Recognition of a VapC toxin by a nanobody

The target is a VapC family toxin from a type II toxin-antitoxin system of an unclassified Sphingomonas. The site is a mostly helical surface where hydrophobic side chains lie among acidic and basic ones.

Target sequence: MIVVDASLAVKWFLTEPDSNLALDLLERAEPDLCGPHFLGQEVCRALVAAANARRVEAVTARSAIRVWLARIESGQMPLHPVDWRMVQRATNIAIDLGHPLADCIYLALAIELDCELATCDAKFQAKASAVYPRVRLLSDFN

Starting nanobody (VHH): QVQLQESGGGLVQAGGSLRLSCAASGNTRSRILMGWYRQAPGKEREFVAAIQLKGPTEYADSVKGRFTISRDNAKNTVYLQMNSLKPEDTAVYYCASRFFHYWGQGTQVTVSS

In silico complex, binder last:
């Protein structure tokens, strides 16, 4: 099981650096990829932002969102609840690392599930590995 | 790169059926997310159906229950089975990879009343 963050998951739908690596991970490990419920909204937010910024056509963003939500509803992208105990852990980590809370919610879930966290954020990976060694960069899965 | 070739369009009477094919060659990663789009004269392109390598299919509301998207990975081909065709389904149908990163040339579907 691997927790993925929004920066990684967005690469499935938008052409960005390392999108091919993100698609390779999806193909190899799809049943084992998961995230917090928050991931669902974060991917949608990124796709809407891309459309509003004219980086993609509106029809493209709507199609990507449709596919994303179908993946969640079908169980092909398992999303886990984050209870208030995990939120408290995430806030403590975020303060200790001097890092935004949103990323630390993904980390708190990975710790709770005792699994890897895959991220595209090298700064976060470096900071977070001091607290939890199973944080890996997308580039390191090959 | 990826090349996409549509086929199977034509003229059909209302209530009839057609099966469109999209043969893909080149980079296999581009086939993970495939779709069909259509554009009628004077209208914007619209989404028709999408298929993932491992995941659910999706359909526009206007075609649900009438159209079925499928794939044959051995032939690197994606299909659109179109049943109960209506005159409003008349359009050029495009196969697309990764939501318009790669496009086919399109195939005309004309549904007469």
């Amino acid at each position: 099981m691997i927790v993925v963050d929004a920066s990684l998951a967005v690469k499935w739908f938008l052409t960005e650096p390392d999108s091919n690596l993100a698609l390779d991970l999806l193909e190899r490990a799809e049943p084992d990829l998961c995230g917090p419920h928050f991931l669902g909204q974060e991917v949608c937010r990124a796709l809407v932002a891309a459309a509003n910024a004219r980086r993609v056509e509106a029809v493209t963003a709507r199609s990507a969102i449709r596919v994303w939500l179908a993946r969640i509803e079908s169980g092909q992208m398992p999303l886990h609840p984050v209870d208030w105990r995990m939120v408290q852990r995430a806030t403590n980590i975020a303060i200790d690392l001097g890092h935004p809370l949103a990323d630390c919610i993904y980390l708190a879930l990975a710790i709770e599930l005792d699994c890897e966290l895959a991220t595209c954020d090298a700064k976060f990976q470096a900071k977070a590995s001091a607290v939890y060694p199973r944080v890996r960069l997308l580039s390191d899965f090959n | 790169q990826v090349q996409l070739q549509e086929s199977g369009g034509g003229l059909v009477q209302a209530g009839g059926s057609l099966r469109l094919s999209c043969a893909a060659s080149g980079n296999t990663r581009s086939r993970i997310l495939m779709g069909w789009y259509r554009q009628a004269p004077g209208k914007e392109r619209e989404f028709v159906a999408a298929i993932q390598l491992k995941g659910p299919t999706e359909y526009a509301d206007s075609v649900k229950g009438r159209f079925t998207i499928s794939r044959d990975n051995a032939k690197n081909t994606v299909y659109l089975q179109m049943n109960s065709l209506k005159p409003e389904d008349t359009a050029v149908y495009y196969c697309a990879s990764r939501f318009f990163h790669y496009w086919g040339q399109g195939t005309q579907v004309t549904v007469s009343s």

All structures and effects on binding described here are computed, not measured. Residues are numbered sequentially along each chain, without an antibody numbering scheme.

In the starting model, the binder's CDR1 lies against target residues N20, L23, D24 and E27. CDR2 meets E27 and the helix running from R66 to S74, while CDR3 reaches F13, T15, L23 and the stretch from T60 to V67. The binder's framework residues Y37, R45 and F47 also touch the target.

Trial 1. Our model suggests that Q52H hinders recognition of the target relative to the starting design. In CDR2, Q52 rests on target V67 and hydrogen-bonds to target R71. The variant cannot be placed reliably on the target, perhaps because a rigid ring cannot reproduce the reach of the glutamine amide. Q52 stays.

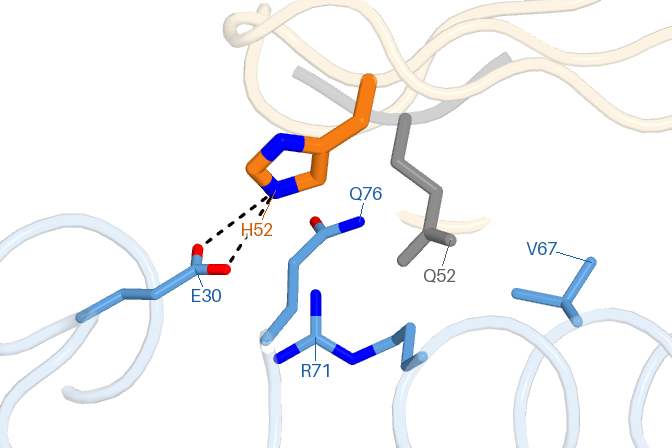
Q52H, with the old side chain in gray, the new one in orange and target residues E30, V67, R71 and Q76 in blue. Here and below, any dashes link polar atoms that lie close in one sampled model; the discussion ignores those that don't recur across predictions.

Trial 2. Once P56M/F100L is made, the predicted interaction is undermined. P56 in CDR2 lies against target A70, R71 and S74, and F100 in CDR3 against target T60. Both replacements are hydrophobic but trade a ring for an open chain. With no dependable model of the complex, neither can be singled out, and the starting design stands.

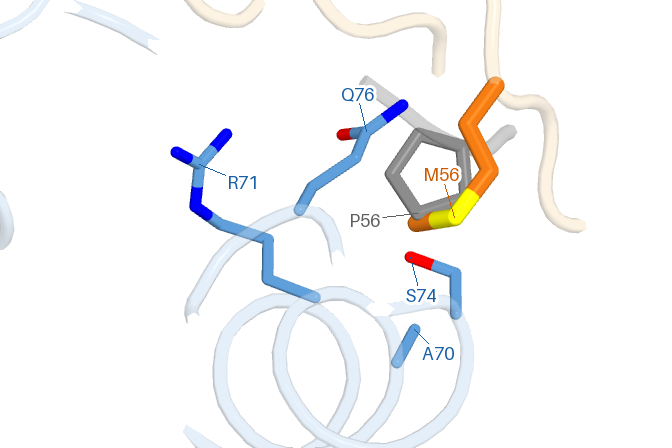
P56M beside target A70, R71, S74 and Q76.

Trial 3. R29K is predicted to strengthen binding. In CDR1, the arginine touches target N20 and forms a salt bridge with target D24. Lysine keeps the positive charge and the bridge but gives up N20, and binder Q52 now also leans on target R71. These small shifts do not clearly explain the gain. The variant becomes the best design so far.

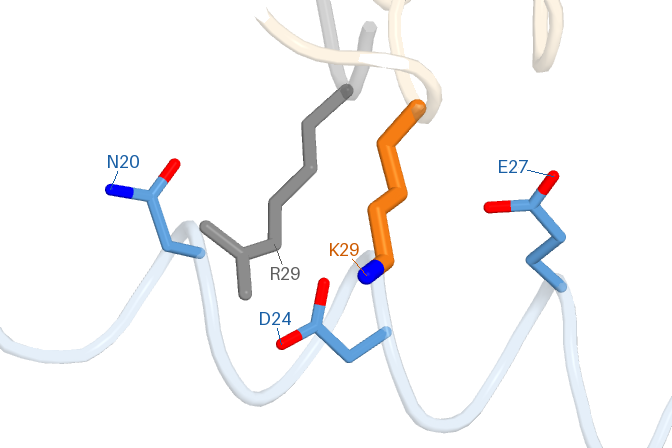
R29K with target N20, D24 and E27.

Trial 4. G55P is expected to leave binding about as it is. G55 in CDR2 only grazes target Q76, whereas in the variant both P55 and its neighbor K54 make backbone hydrogen bonds to that residue. Meanwhile, binder K29 loses its salt bridge to target D24, and binder L53 leaves target E27. Gains and losses may cancel, and the change is not kept.

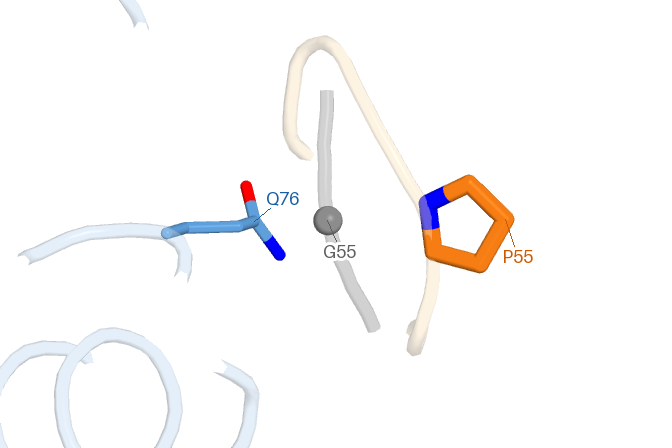
G55P next to target Q76.

Trial 5. Our model suggests that I32K impairs recognition. I32 in CDR1 sits against target L23, a pairing of two aliphatic side chains. The variant has no trustworthy bound arrangement, but a plausible cost is that of bringing a charge onto a nonpolar surface. I32 is retained.

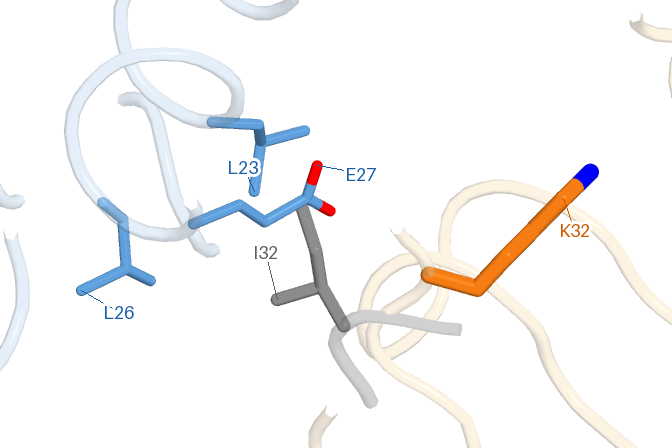
I32K with target L23, L26 and E27.

Trial 6. Once R31Y is made, the computed interaction is much the same as in the best design so far. The salt bridge from this CDR1 arginine to target E27 gives way to a glancing tyrosine contact. Binder K29 also loses its bridge to target D24, while the backbone of binder K54 gains a hydrogen bond to target Q76. The CDR1 salt bridges may therefore contribute little, as is common for ion pairs exposed to water. The change is set aside.

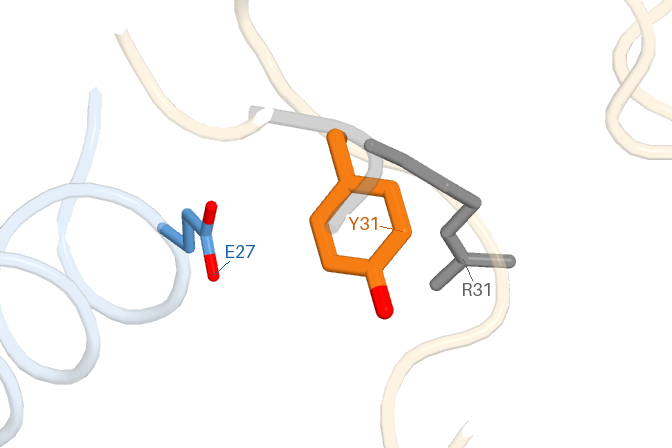
R31Y near target E27.

Trial 7. Q52E/R98Y is predicted to weaken binding. Binder Q52 engages target V67 and R71, while R98 in CDR3 hydrogen-bonds to target N20 and lies on target L23. Glutamate could in principle pair with R71, yet no reliable complex emerges, and the effects of the two changes cannot be separated. Both are dropped.

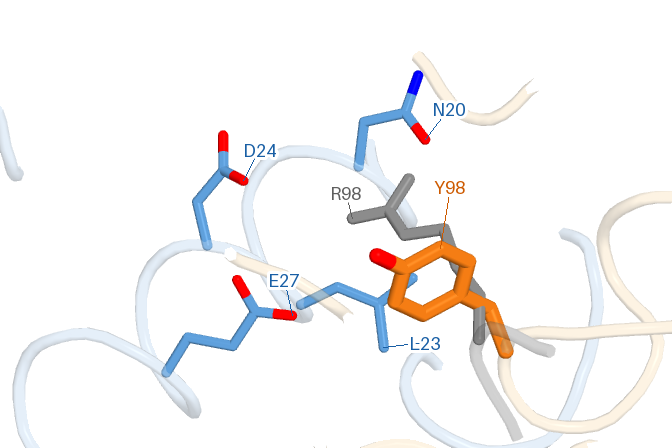
R98Y with target N20, L23, D24 and E27.

Trial 8. Q52N/F100Y is expected to weaken binding greatly. Asparagine shortens the side chain that reaches target R71, and tyrosine adds a hydroxyl to a ring lying against target T60 and S63. Either could disturb the fit, but the variant's placement is too uncertain to tell. The best design so far still carries only R29K.

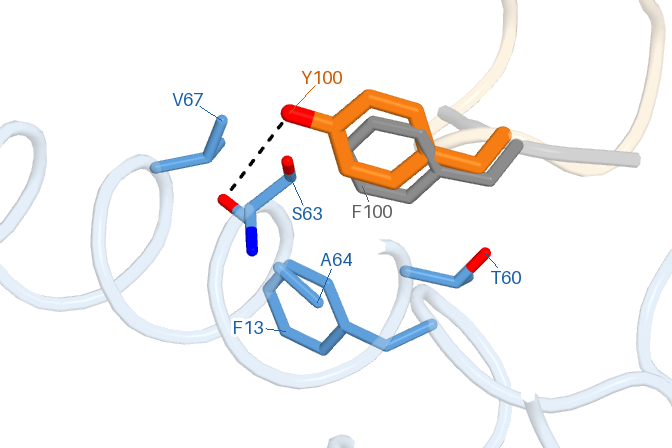
F100Y among target F13, T60, S63, A64 and V67.

Trial 9. Our model suggests that K29Y/F100G enhances recognition. Binder position 29 gives up its salt bridge to target D24, position 100 no longer covers target T60 and S63, and neither new residue holds a consistent contact. Binder F99 and H101 also lose touch with target W12 and L14, respectively. The contacts do not explain the gain, although glycine might let CDR3 adopt a less strained shape. Both changes are carried forward.

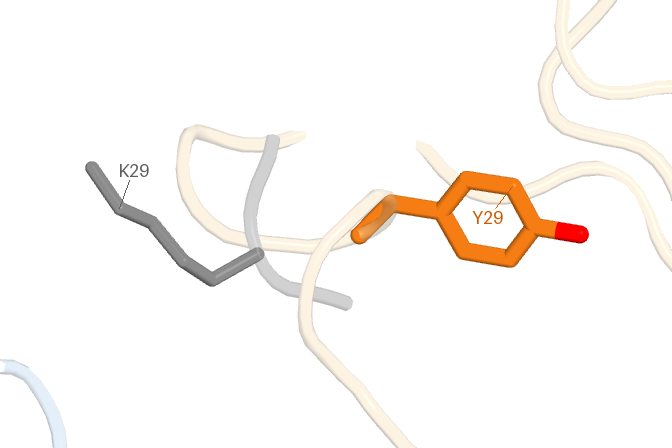
K29Y, with the old binder laid onto the new pose and no target residue close enough to be drawn.

Trial 10. Once H101D is made, the modelled interaction is strengthened. At this CDR3 position, aspartate keeps the hydrogen bond to target T15 without the packing that the histidine ring supplies. Elsewhere, binder L33 meets target V67, Y37 meets target T60, and R45 forms a salt bridge with target E57. A compact hydrogen-bond acceptor may allow the whole binder to settle more favorably. D101 is kept.

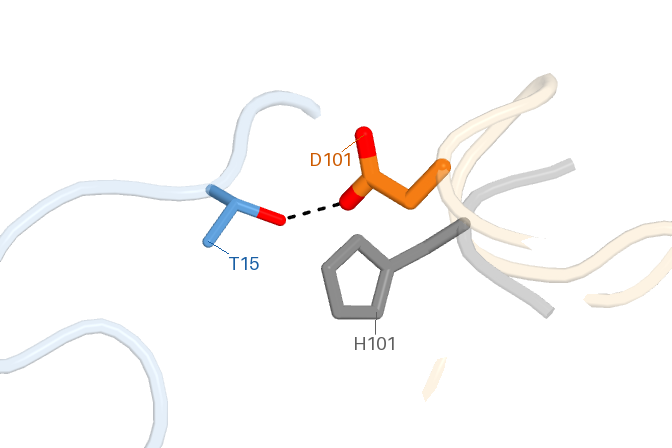
H101D beside target T15.

Trial 11. I32Y/Q52L is predicted to weaken binding sharply. Binder I32 by now only brushes target L23, and tyrosine makes fuller contact there. Leucine at 52 lies against target V67 and R71 but cannot make glutamine's hydrogen bonds to the V67 backbone and to R71. Binder K54 also parts from target L26, and P56 from target S74. The missing amide is a likely cause, in keeping with trial 1, although I32Y is not tested alone. Neither change is kept.

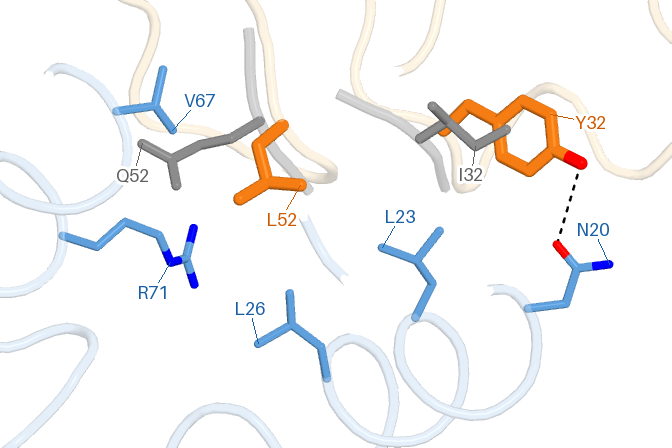
I32Y/Q52L with target N20, L23, L26, V67 and R71.

Trial 12. L33F/L53G is expected to improve binding. L33 in CDR1 touches only target V67, whereas phenylalanine reaches a hydrophobic cluster formed by target W12, F13, L23, L26 and V67. In CDR2, glycine gives up leucine's contacts with target L26 and E27 and just skims E30 and R71. Binder Y29 and I32 close onto target L23, and the K54 backbone bonds to target E30. Binder R31 loses its salt bridges, and K54 its bond to the backbone of target L26. Burial of the ring probably outweighs these losses, though the smaller residue at 53 may help by making room. Both changes join the best design so far.

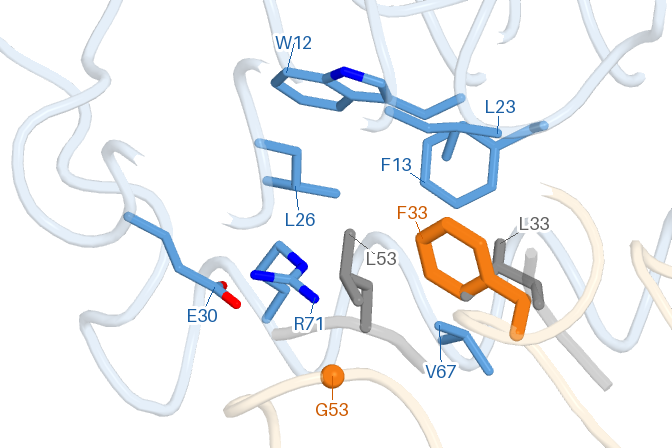
L33F/L53G with target W12, F13, L23, L26, E30, V67 and R71.

Trial 13. Our model suggests that K54W/G55D severely hinders recognition. In CDR2, tryptophan still lies on target E30 but lacks the backbone hydrogen bond that K54 makes there. Aspartate turns glycine's faint contact with target R71 into a salt bridge. However, binder Q52 loses its hydrogen bonds to R71 and the backbone of target V67, and R98 loses its bond to the backbone of target W12. The new ion pair may draw R71 away from a more useful partner. Both changes are discarded.

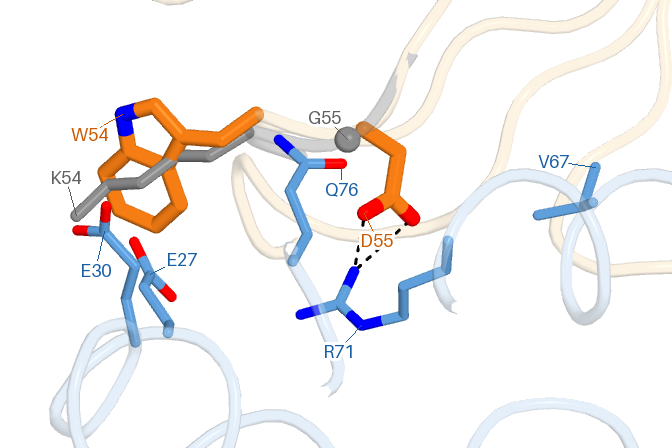
K54W/G55D with target E27, E30, V67, R71 and Q76.

Trial 14. Once K54S/R98N is made, the predicted interaction is weaker. Serine does not maintain lysine's hold on target E30. Binder R98 at this stage hydrogen-bonds to the backbone of target K11, W12 and L14 and rests on L23, whereas the shorter asparagine scarcely reaches even L23. Binder Q52 shifts from target V67 toward E27 and E30, and P56 leaves target A70. The new Q52 bonds and a salt bridge from binder E58 to target R66 apparently fail to compensate. K54 and R98 remain.

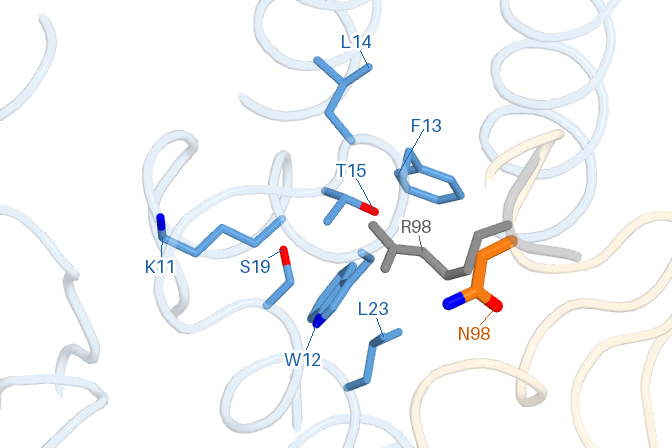
R98N with target K11, W12, F13, L14, T15, S19 and L23.

Trial 15. F33H/G100R is predicted to weaken binding by a wide margin. Histidine puts a polar ring where binder F33 meets the target's hydrophobic cluster, and arginine adds bulk and charge where G100 lightly touches target T60. Either could be costly, but there is no credible model of this complex to distinguish them. Neither is adopted.

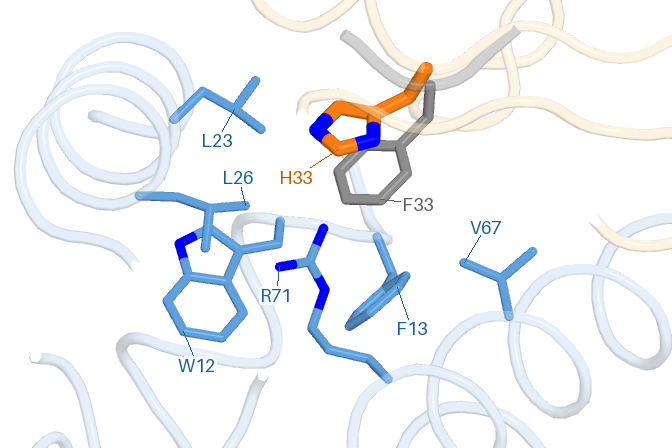
F33H, with the variant laid onto the earlier design's pose, among target W12, F13, L23, L26, V67 and R71.

The best design overall comes from trial 12 and differs from the start by R29Y/L33F/L53G/F100G/H101D. It is predicted to bind far better than the starting nanobody, and its interface is modelled with confidence.

Final sequence: QVQLQESGGGLVQAGGSLRLSCAASGNTYSRIFMGWYRQAPGKEREFVAAIQGKGPTEYADSVKGRFTISRDNAKNTVYLQMNSLKPEDTAVYYCASRFGDYWGQGTQVTVSS

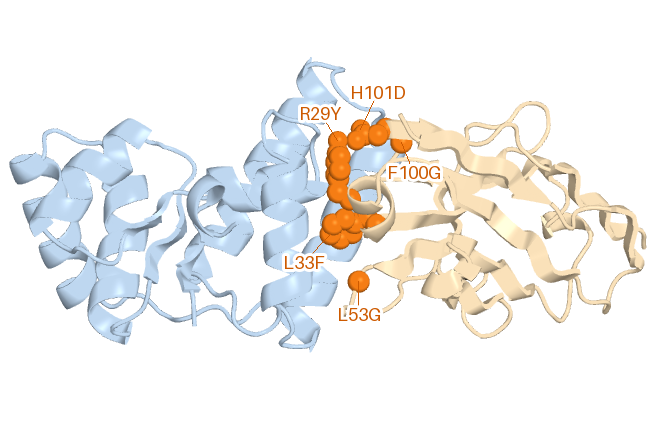
The final complex, with the target in pale blue, the binder in pale orange and the side chains that differ from the start as orange spheres.

Against this target, the predictions favor a hydrophobic center bordered by well-placed hydrogen bonds. A nonpolar aromatic ring at binder position 33 covers target W12, F13, L23, L26 and V67, and a second, F99, spans target F13 and the helix from T60 to V67. Binder I32 and Y29 add contact with target L23. Around this center, the favored residues are glutamine at 52 for target R71 and the V67 backbone, arginine at 98 for the target backbone near W12, and aspartate at 101 for target T15. Binder K54 and P56, with framework Y37, R45 and F47, extend the contact surface. Glycine suits positions 53 and 100, although each is tested only alongside another change.

The predictions disfavor a positive charge at binder position 32 and every tested variant that replaces Q52. Paired changes also caution, less decisively, against a polar ring at 33, a short side chain at 98 and replacing K54. Salt bridges alone are a poor guide: those from CDR1 appear dispensable, and a new one to target R71 accompanies lost hydrogen bonds and much weaker predicted binding.